Engineer: A tryptophan near the C terminus stands out at this site on our target, adenosylcobinamide amidohydrolase from Paenibacillus.

The target sequence is: MATPFLIEKETEYASTAWPGLVLKKGDRHLLLQAPGPFEAMGSAVYGGGVTRLRRMANIYVDKNYDCSDPVRDVAEWLREWRYPVDTTAGLLTAVQLKHASVMEEKNGEAAVFCCVTAGTSNAAKAGSERTTYPAYRPGTVNIILMIDAKLTQAAMVNVIMTAVEAKAAALADLDVRDAENGLVATGTTSDAIMLGVSQSAAYPVEHMYAGTATDLGAMVGRAVYGAVKEGLLTAWAERH

The starting 75-residue minibinder is: MDLEAFKQSQDYRNLRELFRLQPPNAGLTPAEIDAHMDDLIDQVDPDFADLPDDEETTLAFNKAMGYAIIRHARQ

Predicted complex (target, then binder):
Amino acid sequence: MATPFLIEKETEYASTAWPGLVLKKGDRHLLLQAPGPFEAMGSAVYGGGVTRLRRMANIYVDKNYDCSDPVRDVAEWLREWRYPVDTTAGLLTAVQLKHASVMEEKNGEAAVFCCVTAGTSNAAKAGSERTTYPAYRPGTVNIILMIDAKLTQAAMVNVIMTAVEAKAAALADLDVRDAENGLVATGTTSDAIMLGVSQSAAYPVEHMYAGTATDLGAMVGRAVYGAVKEGLLTAWAERH
Amino acid sequence: MDLEAFKQSQDYRNLRELFRLQPPNAGLTPAEIDAHMDDLIDQVDPDFADLPDDEETTLAFNKAMGYAIIRHARQ
Repeated sequence: MATPFLIEKETEYASTAWPGLVLKKGDRHLLLQAPGPFEAMGSAVYGGGVTRLRRMANIYVDKNYDCSDPVRDVAEWLREWRYPVDTTAGLLTAVQLKHASVMEEKNGEAAVFCCVTAGTSNAAKAGSERTTYPAYRPGTVNIILMIDAKLTQAAMVNVIMTAVEAKAAALADLDVRDAENGLVATGTTSDAIMLGVSQSAAYPVEHMYAGTATDLGAMVGRAVYGAVKEGLLTAWAERH
Repeated sequence: MDLEAFKQSQDYRNLRELFRLQPPNAGLTPAEIDAHMDDLIDQVDPDFADLPDDEETTLAFNKAMGYAIIRHARQ
């Protein structure tokens, strides 16, 4: 799809799949702004879980960032930027925001918009024996996934399952490995995903399923797989 | 590393995959992708022809190729 902030001075990307959905790039964050409220589910360090939002922020912090109280830090940054703290979720990333990848797809049943910042530090295979860490750290693969459609709550969980499968497939296909043990990674120690769903009346079908080979699940899978790969490849190409 | 060795490398496969992932390139055949990659290499390689064959030069070449790929997709 596109890396909208890599080459040019552009600071906004308007979704082609979901009119009114906008991704904005500031100095230290990406802001996803929806045209209305959406139901959300995910693992954002600030404002995650099951909630109702209007915005999501993916916030850059450098590798030396002190993660002792990231919830407080995010709340303070949101206030500084004048974003309402009760309707904005915040993710933290150590990946440069110019490498953000956007993949989107639309048909008669849904629109899917995916934005990813991705890197390979702290890559690991789920279930392997390895060193573990007790504390939170900034995300290495952060996925913001937006769907303009009606979904049941069960379908929202199924979307997240399919998105994680697509991420793992992208890592495997790019041969991303855990530096500690050499195993093919399925994620990183600090990945995050946030799903937002419009529940829009513009799409009359309510999706009850989003498994890998369902119509909606395939759209999700392609968008996440492509965005994770592109995000990783652009970051890989630019390393210093 | 010579151009033939580069085209056998993982770096080339990564850059080729980056090219393939760009939406305007959906529907290109493998041969068309290879031809476009050759054209992009020809555009970028002259800036690196006189530099040492070391890790720093390789990283800079890969970066320049990544930008050329993205720029190509945007016209």

How do they meet?

Analyst: That is the target's Trp236, which lies against binder residues Asp11, Asn14 and Leu15 in helix 2 and Asn62 in helix 4. Helix 4 also reaches the target's N-terminal loop. All structures and binding outcomes here are computed, not measured. Every replacement is in the binder, and each candidate is built on and compared with the best design so far, the reference.

Engineer: Does p.Leu18Val + p.Leu59Gln reduce affinity for the target?

Analyst: Yes, predicted affinity falls sharply. In the reference, Leu18 in helix 2 rests on target Leu233 and Thr234, and Leu59 in helix 4 meets target Arg239. The candidate has no reliable placement. Shorter valine and polar glutamine could each weaken hydrophobic packing, but their effects cannot be separated.

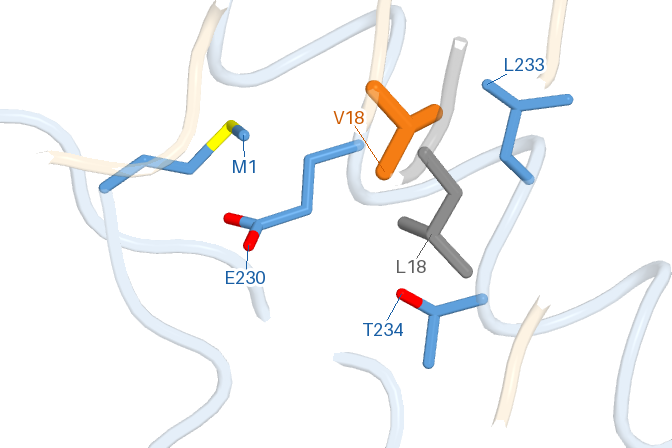
The p.Leu18Val replacement near target Glu230, Leu233 and Thr234, with the old side chain gray, the new one orange and target residues blue. These views use one predicted model apiece and draw its polar contacts as dashes; the text follows the consensus of the predictions, so the two can differ.

Engineer: What happens to binding with p.Ala60Arg?

Analyst: It is predicted to go up, and this becomes the reference. Neither alanine nor arginine at this helix 4 position keeps a consistent hold on the target, so contacts do not explain the gain.

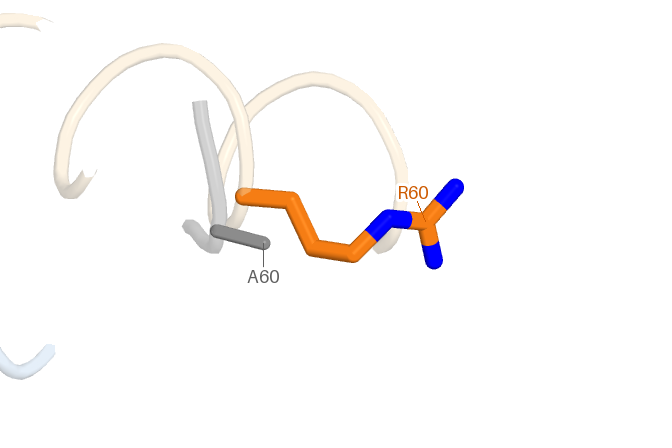
The p.Ala60Arg replacement, with no target residue close enough to show.

Engineer: Keep or toss p.Leu21Asn + p.Arg74Gln?

Analyst: Toss; modelled binding worsens greatly. Leu21 in helix 2 lies against target Lys229 and Glu230, while Arg74 in helix 4 hydrogen-bonds to target Thr3 and forms a salt bridge with Glu8. No dependable complex emerges, perhaps because asparagine offers less nonpolar surface and glutamine lacks the charge.

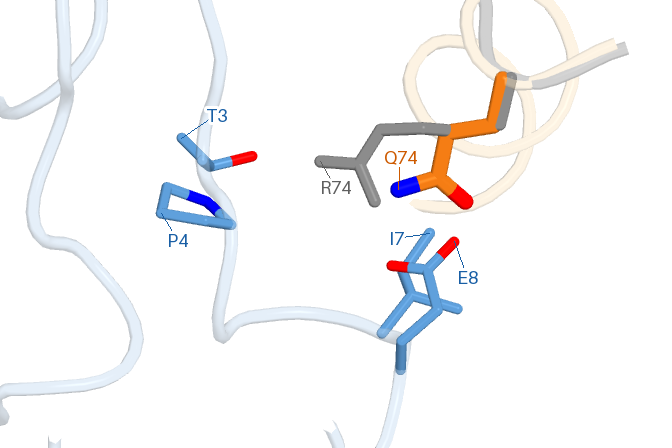
The p.Arg74Gln replacement, overlaid on the reference pose beside target Thr3, Ile7 and Glu8.

Engineer: Tell me plainly whether p.Leu18Trp + p.Lys63Val helps or harms.

Analyst: It harms predicted binding severely, leaving the binder's placement uncertain. Tryptophan may be too bulky where Leu18 meets target Leu233 and Thr234. In helix 4, Lys63 has a backbone hydrogen bond to target Ala237 and a salt bridge to Glu238, and valine cannot supply that bridge.

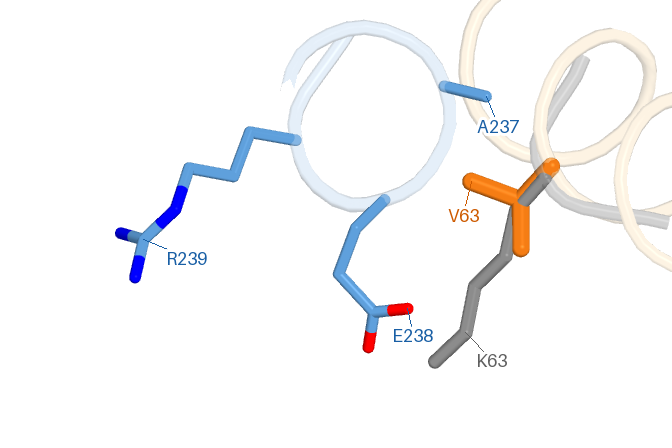
The p.Lys63Val replacement, overlaid on the reference pose beside target Ala237, Glu238 and Arg239.

Engineer: Does p.Asp11Glu + p.Arg71Glu lower affinity?

Analyst: Yes, computed affinity drops a long way. Asp11 normally contacts target Trp236, and Arg71 in helix 4 contacts target Ile7. One replacement lengthens an acid and the other reverses a charge, but without a trustworthy pose the cause stays open.

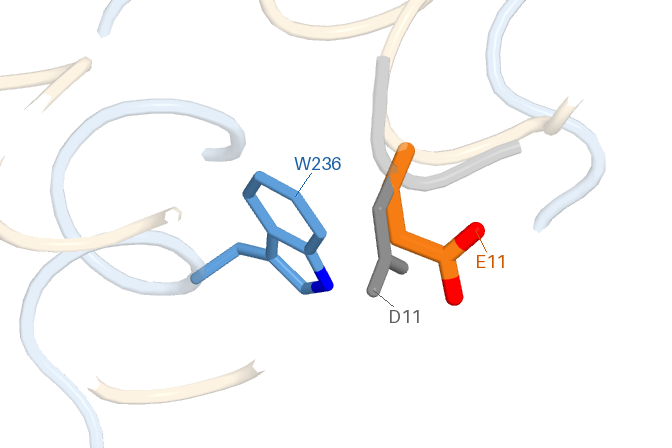
The p.Asp11Glu replacement beside target Trp236.

Engineer: How does binding respond to p.Gln22Tyr + p.Tyr67Lys?

Analyst: It is expected to fall steeply, with no convincing bound arrangement. Gln22, in a binder loop, hydrogen-bonds to target Glu230. Tyr67 in helix 4 covers target Leu6 and Ile7 and hydrogen-bonds to Glu238. A ring may fit poorly in the loop, and lysine may be a poor substitute for tyrosine's broad face.

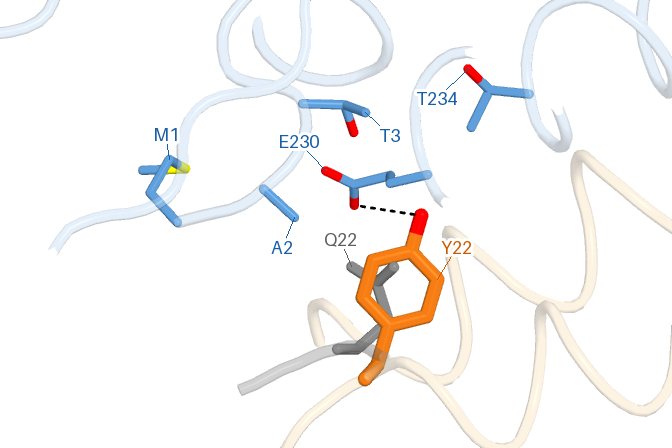
The p.Gln22Tyr replacement near target Met1, Ala2, Thr3, Glu230 and Thr234.

Engineer: For binding, is p.Leu59Pro + p.Arg71Val a keep or a toss?

Analyst: Keep; predicted binding improves, making this the reference. Pro59 sits against target His240, as leucine does in the outgoing reference, while Val71 only grazes target Ile7. Binder Arg74 gains packing on target Glu8, yet Lys63 and Tyr67 lose their polar links to target Glu238, and Tyr67 leaves target Leu6. These mixed changes do not clearly explain the improvement.

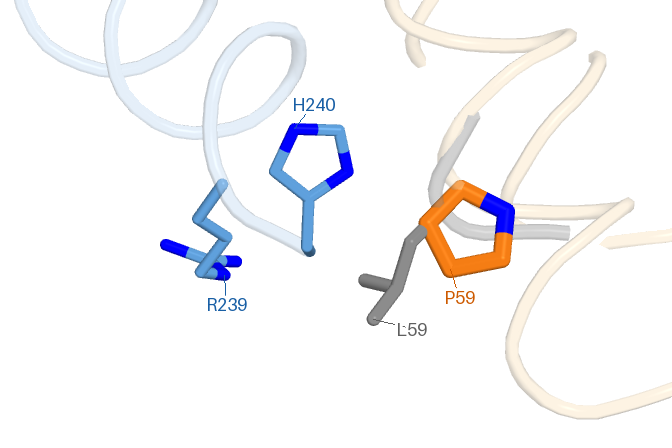
The p.Leu59Pro replacement beside target Arg239 and His240.

Engineer: Plainly, does p.Gly66Leu + p.Val71Arg help or harm?

Analyst: It helps modelled binding, and both carry forward. Gly66 in helix 4 scarcely reaches target Ala237, whereas leucine settles against Thr234, Ala237 and Glu238. The restored Arg71 only brushes target Ile7. Binder Lys63 and Tyr67 recover their links to target Glu238, and Tyr67 returns to target Leu6. The added contacts may contribute, but neither replacement earns sole credit.

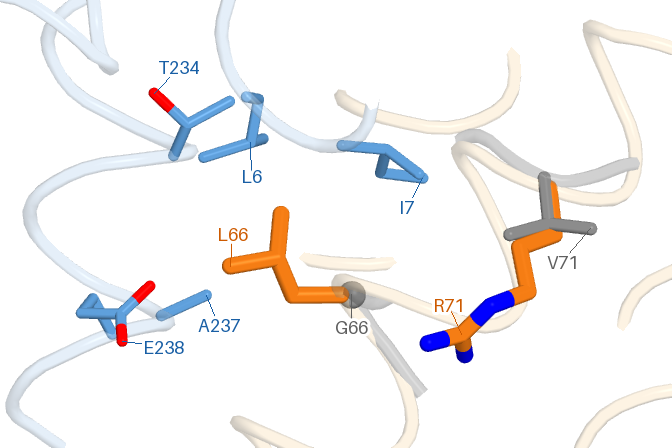
The p.Gly66Leu + p.Val71Arg replacements with target Leu6, Ile7, Thr234, Ala237 and Glu238.

Engineer: Does p.Leu18Ala + p.Ile70Val cost affinity?

Analyst: Yes, a large loss is predicted. Ala18 gives up leucine's packing on target Leu233 and Thr234. In helix 4, Val70 keeps isoleucine's contact with target Ile7 but loses Leu6. Binder Asn62 also lets go of target His240. Trimming these hydrophobic side chains plausibly loosens the wider interface.

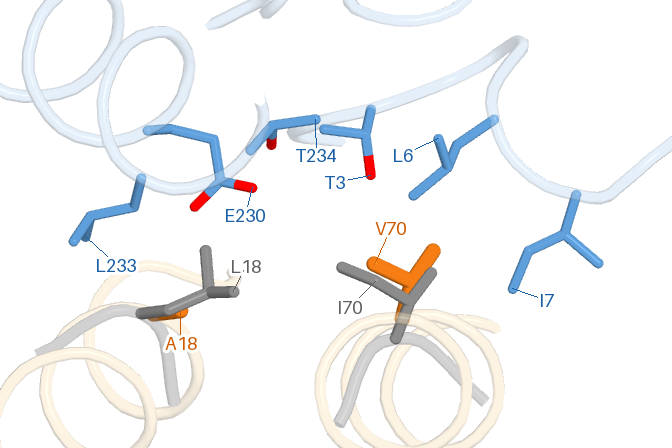
The p.Leu18Ala + p.Ile70Val replacements with target Leu6, Ile7, Leu233 and Thr234.

Engineer: What happens with p.Asn14Val + p.Pro59Val?

Analyst: Computed binding goes far down. Val14 retains asparagine's contacts with target Leu233 and Trp236, and Val59 reaches target Arg239 as well as His240. Binder Leu15 leaves Trp236 as Gln10 comes into contact, and binder Tyr67 loses packing on target Glu238. That rearrangement may matter, though it hardly explains so large a drop.

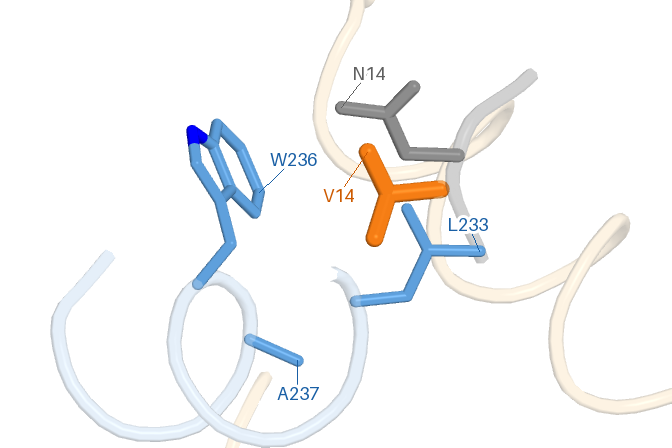
The p.Asn14Val replacement beside target Leu233, Trp236 and Ala237.

Engineer: And p.Asn62Met, keep or toss?

Analyst: Toss; predicted binding is much worse. Methionine still touches target Trp236, but loses asparagine's packing on target His240 and its hydrogen bond to that residue's backbone. This lone replacement suggests that the compact, polar amide supplies something a longer hydrophobic chain cannot.

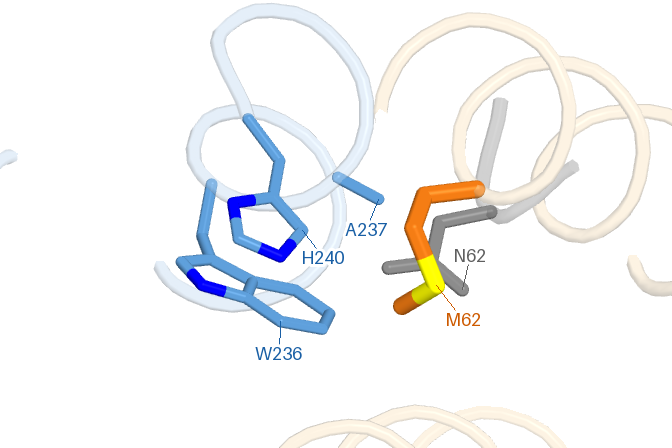
The p.Asn62Met replacement beside target Trp236, Ala237 and His240.

Engineer: Tell me whether p.Asn14Gly + p.Leu66Phe helps or harms.

Analyst: It greatly harms expected binding. Gly14 loses target Trp236 and hardly reaches Leu233. Phe66 trades target Glu238 for Leu6, while binder Leu18 leaves target Thr234 and binder Asn62 loses its hydrogen bond. Glycine might destabilize helix 2, or the larger ring might displace neighboring contacts.

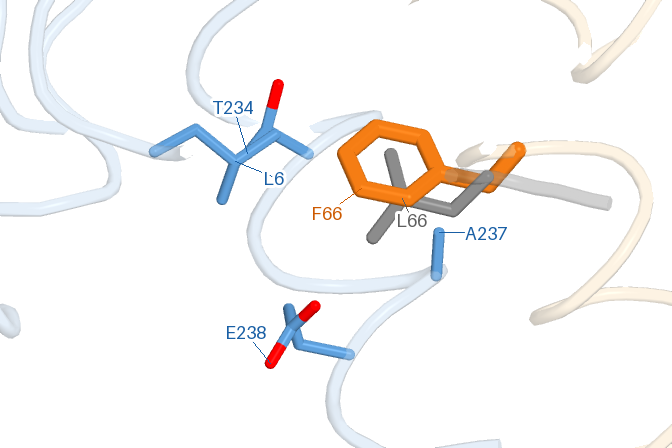
The p.Leu66Phe replacement among target Leu6, Thr234, Ala237 and Glu238.

Engineer: Does p.Glu4Ala + p.Pro24Ala reduce affinity?

Analyst: No, predicted affinity seems steady, and the reference stays. Binder position 4 is in helix 1 and position 24 is in a loop. Neither engages the target consistently before or after, which probably explains the tolerance.

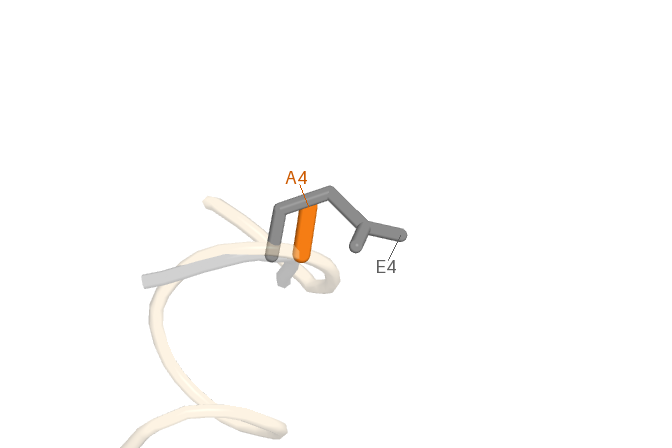
The p.Glu4Ala replacement, with no target residue near enough to draw.

Engineer: Where does binding go with p.Thr58Asn + p.Leu66Ser?

Analyst: It is predicted to stay about level, so the reference holds. Either residue at position 58 in helix 4 just skims target His240. Ser66 gives up leucine's packing, only brushing target Ala237, and binder Tyr67 loses target Glu238 while Lys63 gains packing there. Leucine's contacts therefore seem dispensable, at least in this combination.

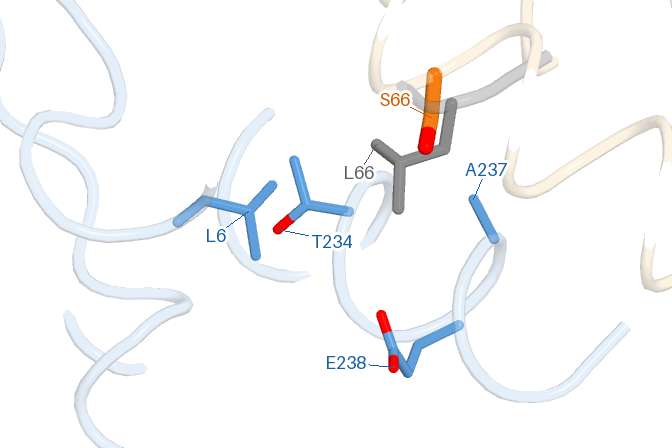
The p.Leu66Ser replacement among target Leu6, Thr234, Ala237 and Glu238.

Engineer: Would you keep or toss p.Asp11Phe + p.Pro59Ile?

Analyst: Toss; modelled binding worsens sharply. Phe11 still meets target Trp236, and Ile59 still meets target His240. The contacts leave the loss unexplained, but larger hydrophobic side chains are evidently no automatic benefit.

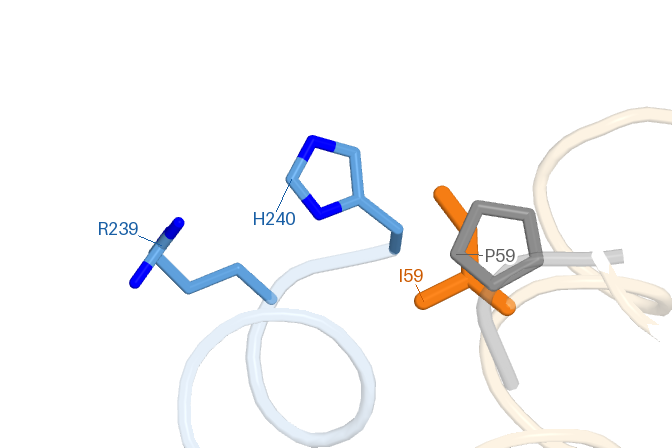
The p.Pro59Ile replacement beside target Arg239 and His240.

Engineer: Is p.Thr58Ser + p.Asn62Val a help or a harm?

Analyst: A harm to predicted binding. Ser58 loses threonine's faint touch on target His240. Val62 lies against target Trp236 and Ala237 but loses His240, and its side chain cannot hydrogen-bond. That echoes the methionine result, although position 58 may contribute.

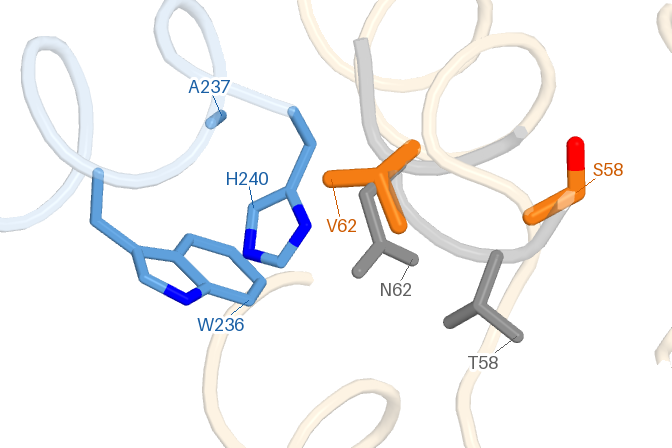
The p.Thr58Ser + p.Asn62Val replacements with target Trp236, Ala237 and His240.

Engineer: Does p.Glu17Thr + p.Leu66Ala weaken affinity?

Analyst: Yes, computed affinity decreases. In helix 2, Thr17 keeps target Leu233 but loses glutamate's packing and salt bridge with Lys229. Ala66 retains only a light touch on target Ala237, and binder Tyr67 loses packing on target Glu238. Since serine at 66 is tolerated in another pairing, the lost salt bridge is a reasonable suspect, though it is not isolated.

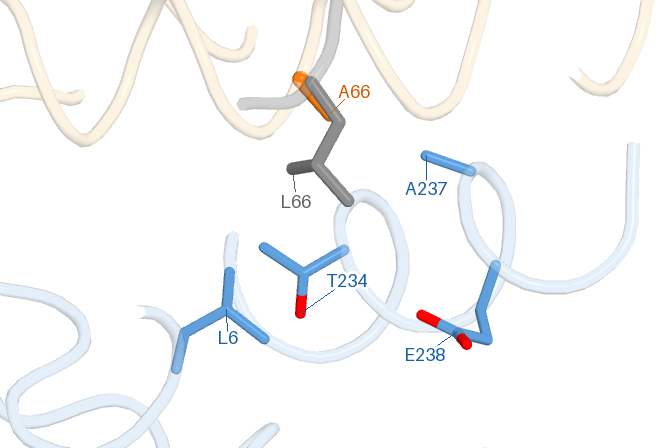
The p.Leu66Ala replacement among target Leu6, Thr234, Ala237 and Glu238.

Engineer: Which design comes out best overall?

Analyst: The one carrying p.Leu59Pro + p.Ala60Arg + p.Gly66Leu. Its interface is confidently modelled, and its predicted binding is far better than the starting design's.

Its sequence is: MDLEAFKQSQDYRNLRELFRLQPPNAGLTPAEIDAHMDDLIDQVDPDFADLPDDEETTPRFNKAMLYAIIRHARQ

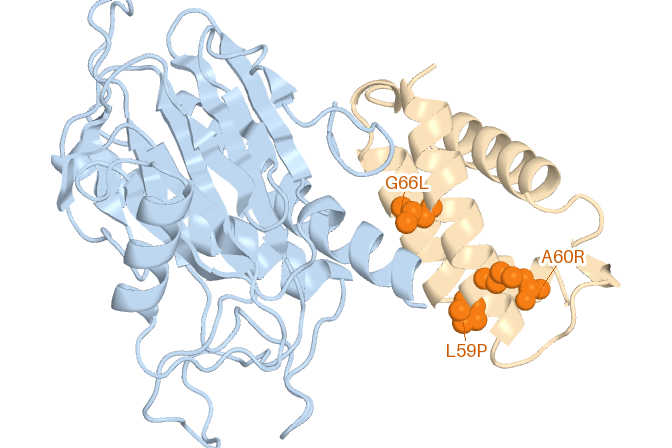
The whole final complex, with the target pale blue, the binder pale orange and side chains that differ from the start as orange spheres.

Engineer: What does this target want from a binder?

Analyst: The predictions favor a pair of helices combining close packing with well-placed polar groups. The clearest case is binder Asn62, whose amide sits by target Trp236 and hydrogen-bonds to the backbone of His240.

Most other preferences are inferred from paired replacements. Along helix 2, they favor compact, polar Asp11 and Asn14 beside target Trp236, acidic Glu17 opposite target Lys229, and leucines at 18 and 21 against the same target helix. In the following loop, Gln22 offers a hydrogen bond to target Glu230.

Along helix 4, they favor positive Lys63 and Arg74 facing target Glu238 and Glu8, with aromatic Tyr67 and hydrophobic Ile70 covering target Leu6 and Ile7. Binder Pro59 and Arg60 accompany predicted gains without a clear explanation in the contacts, and position 66 accommodates leucine without appearing to require it.

The predictions argue against resizing binder Leu18, stripping away charged partners, adding bulk merely because a neighbor is aromatic, and especially exchanging Asn62 for a hydrophobic side chain.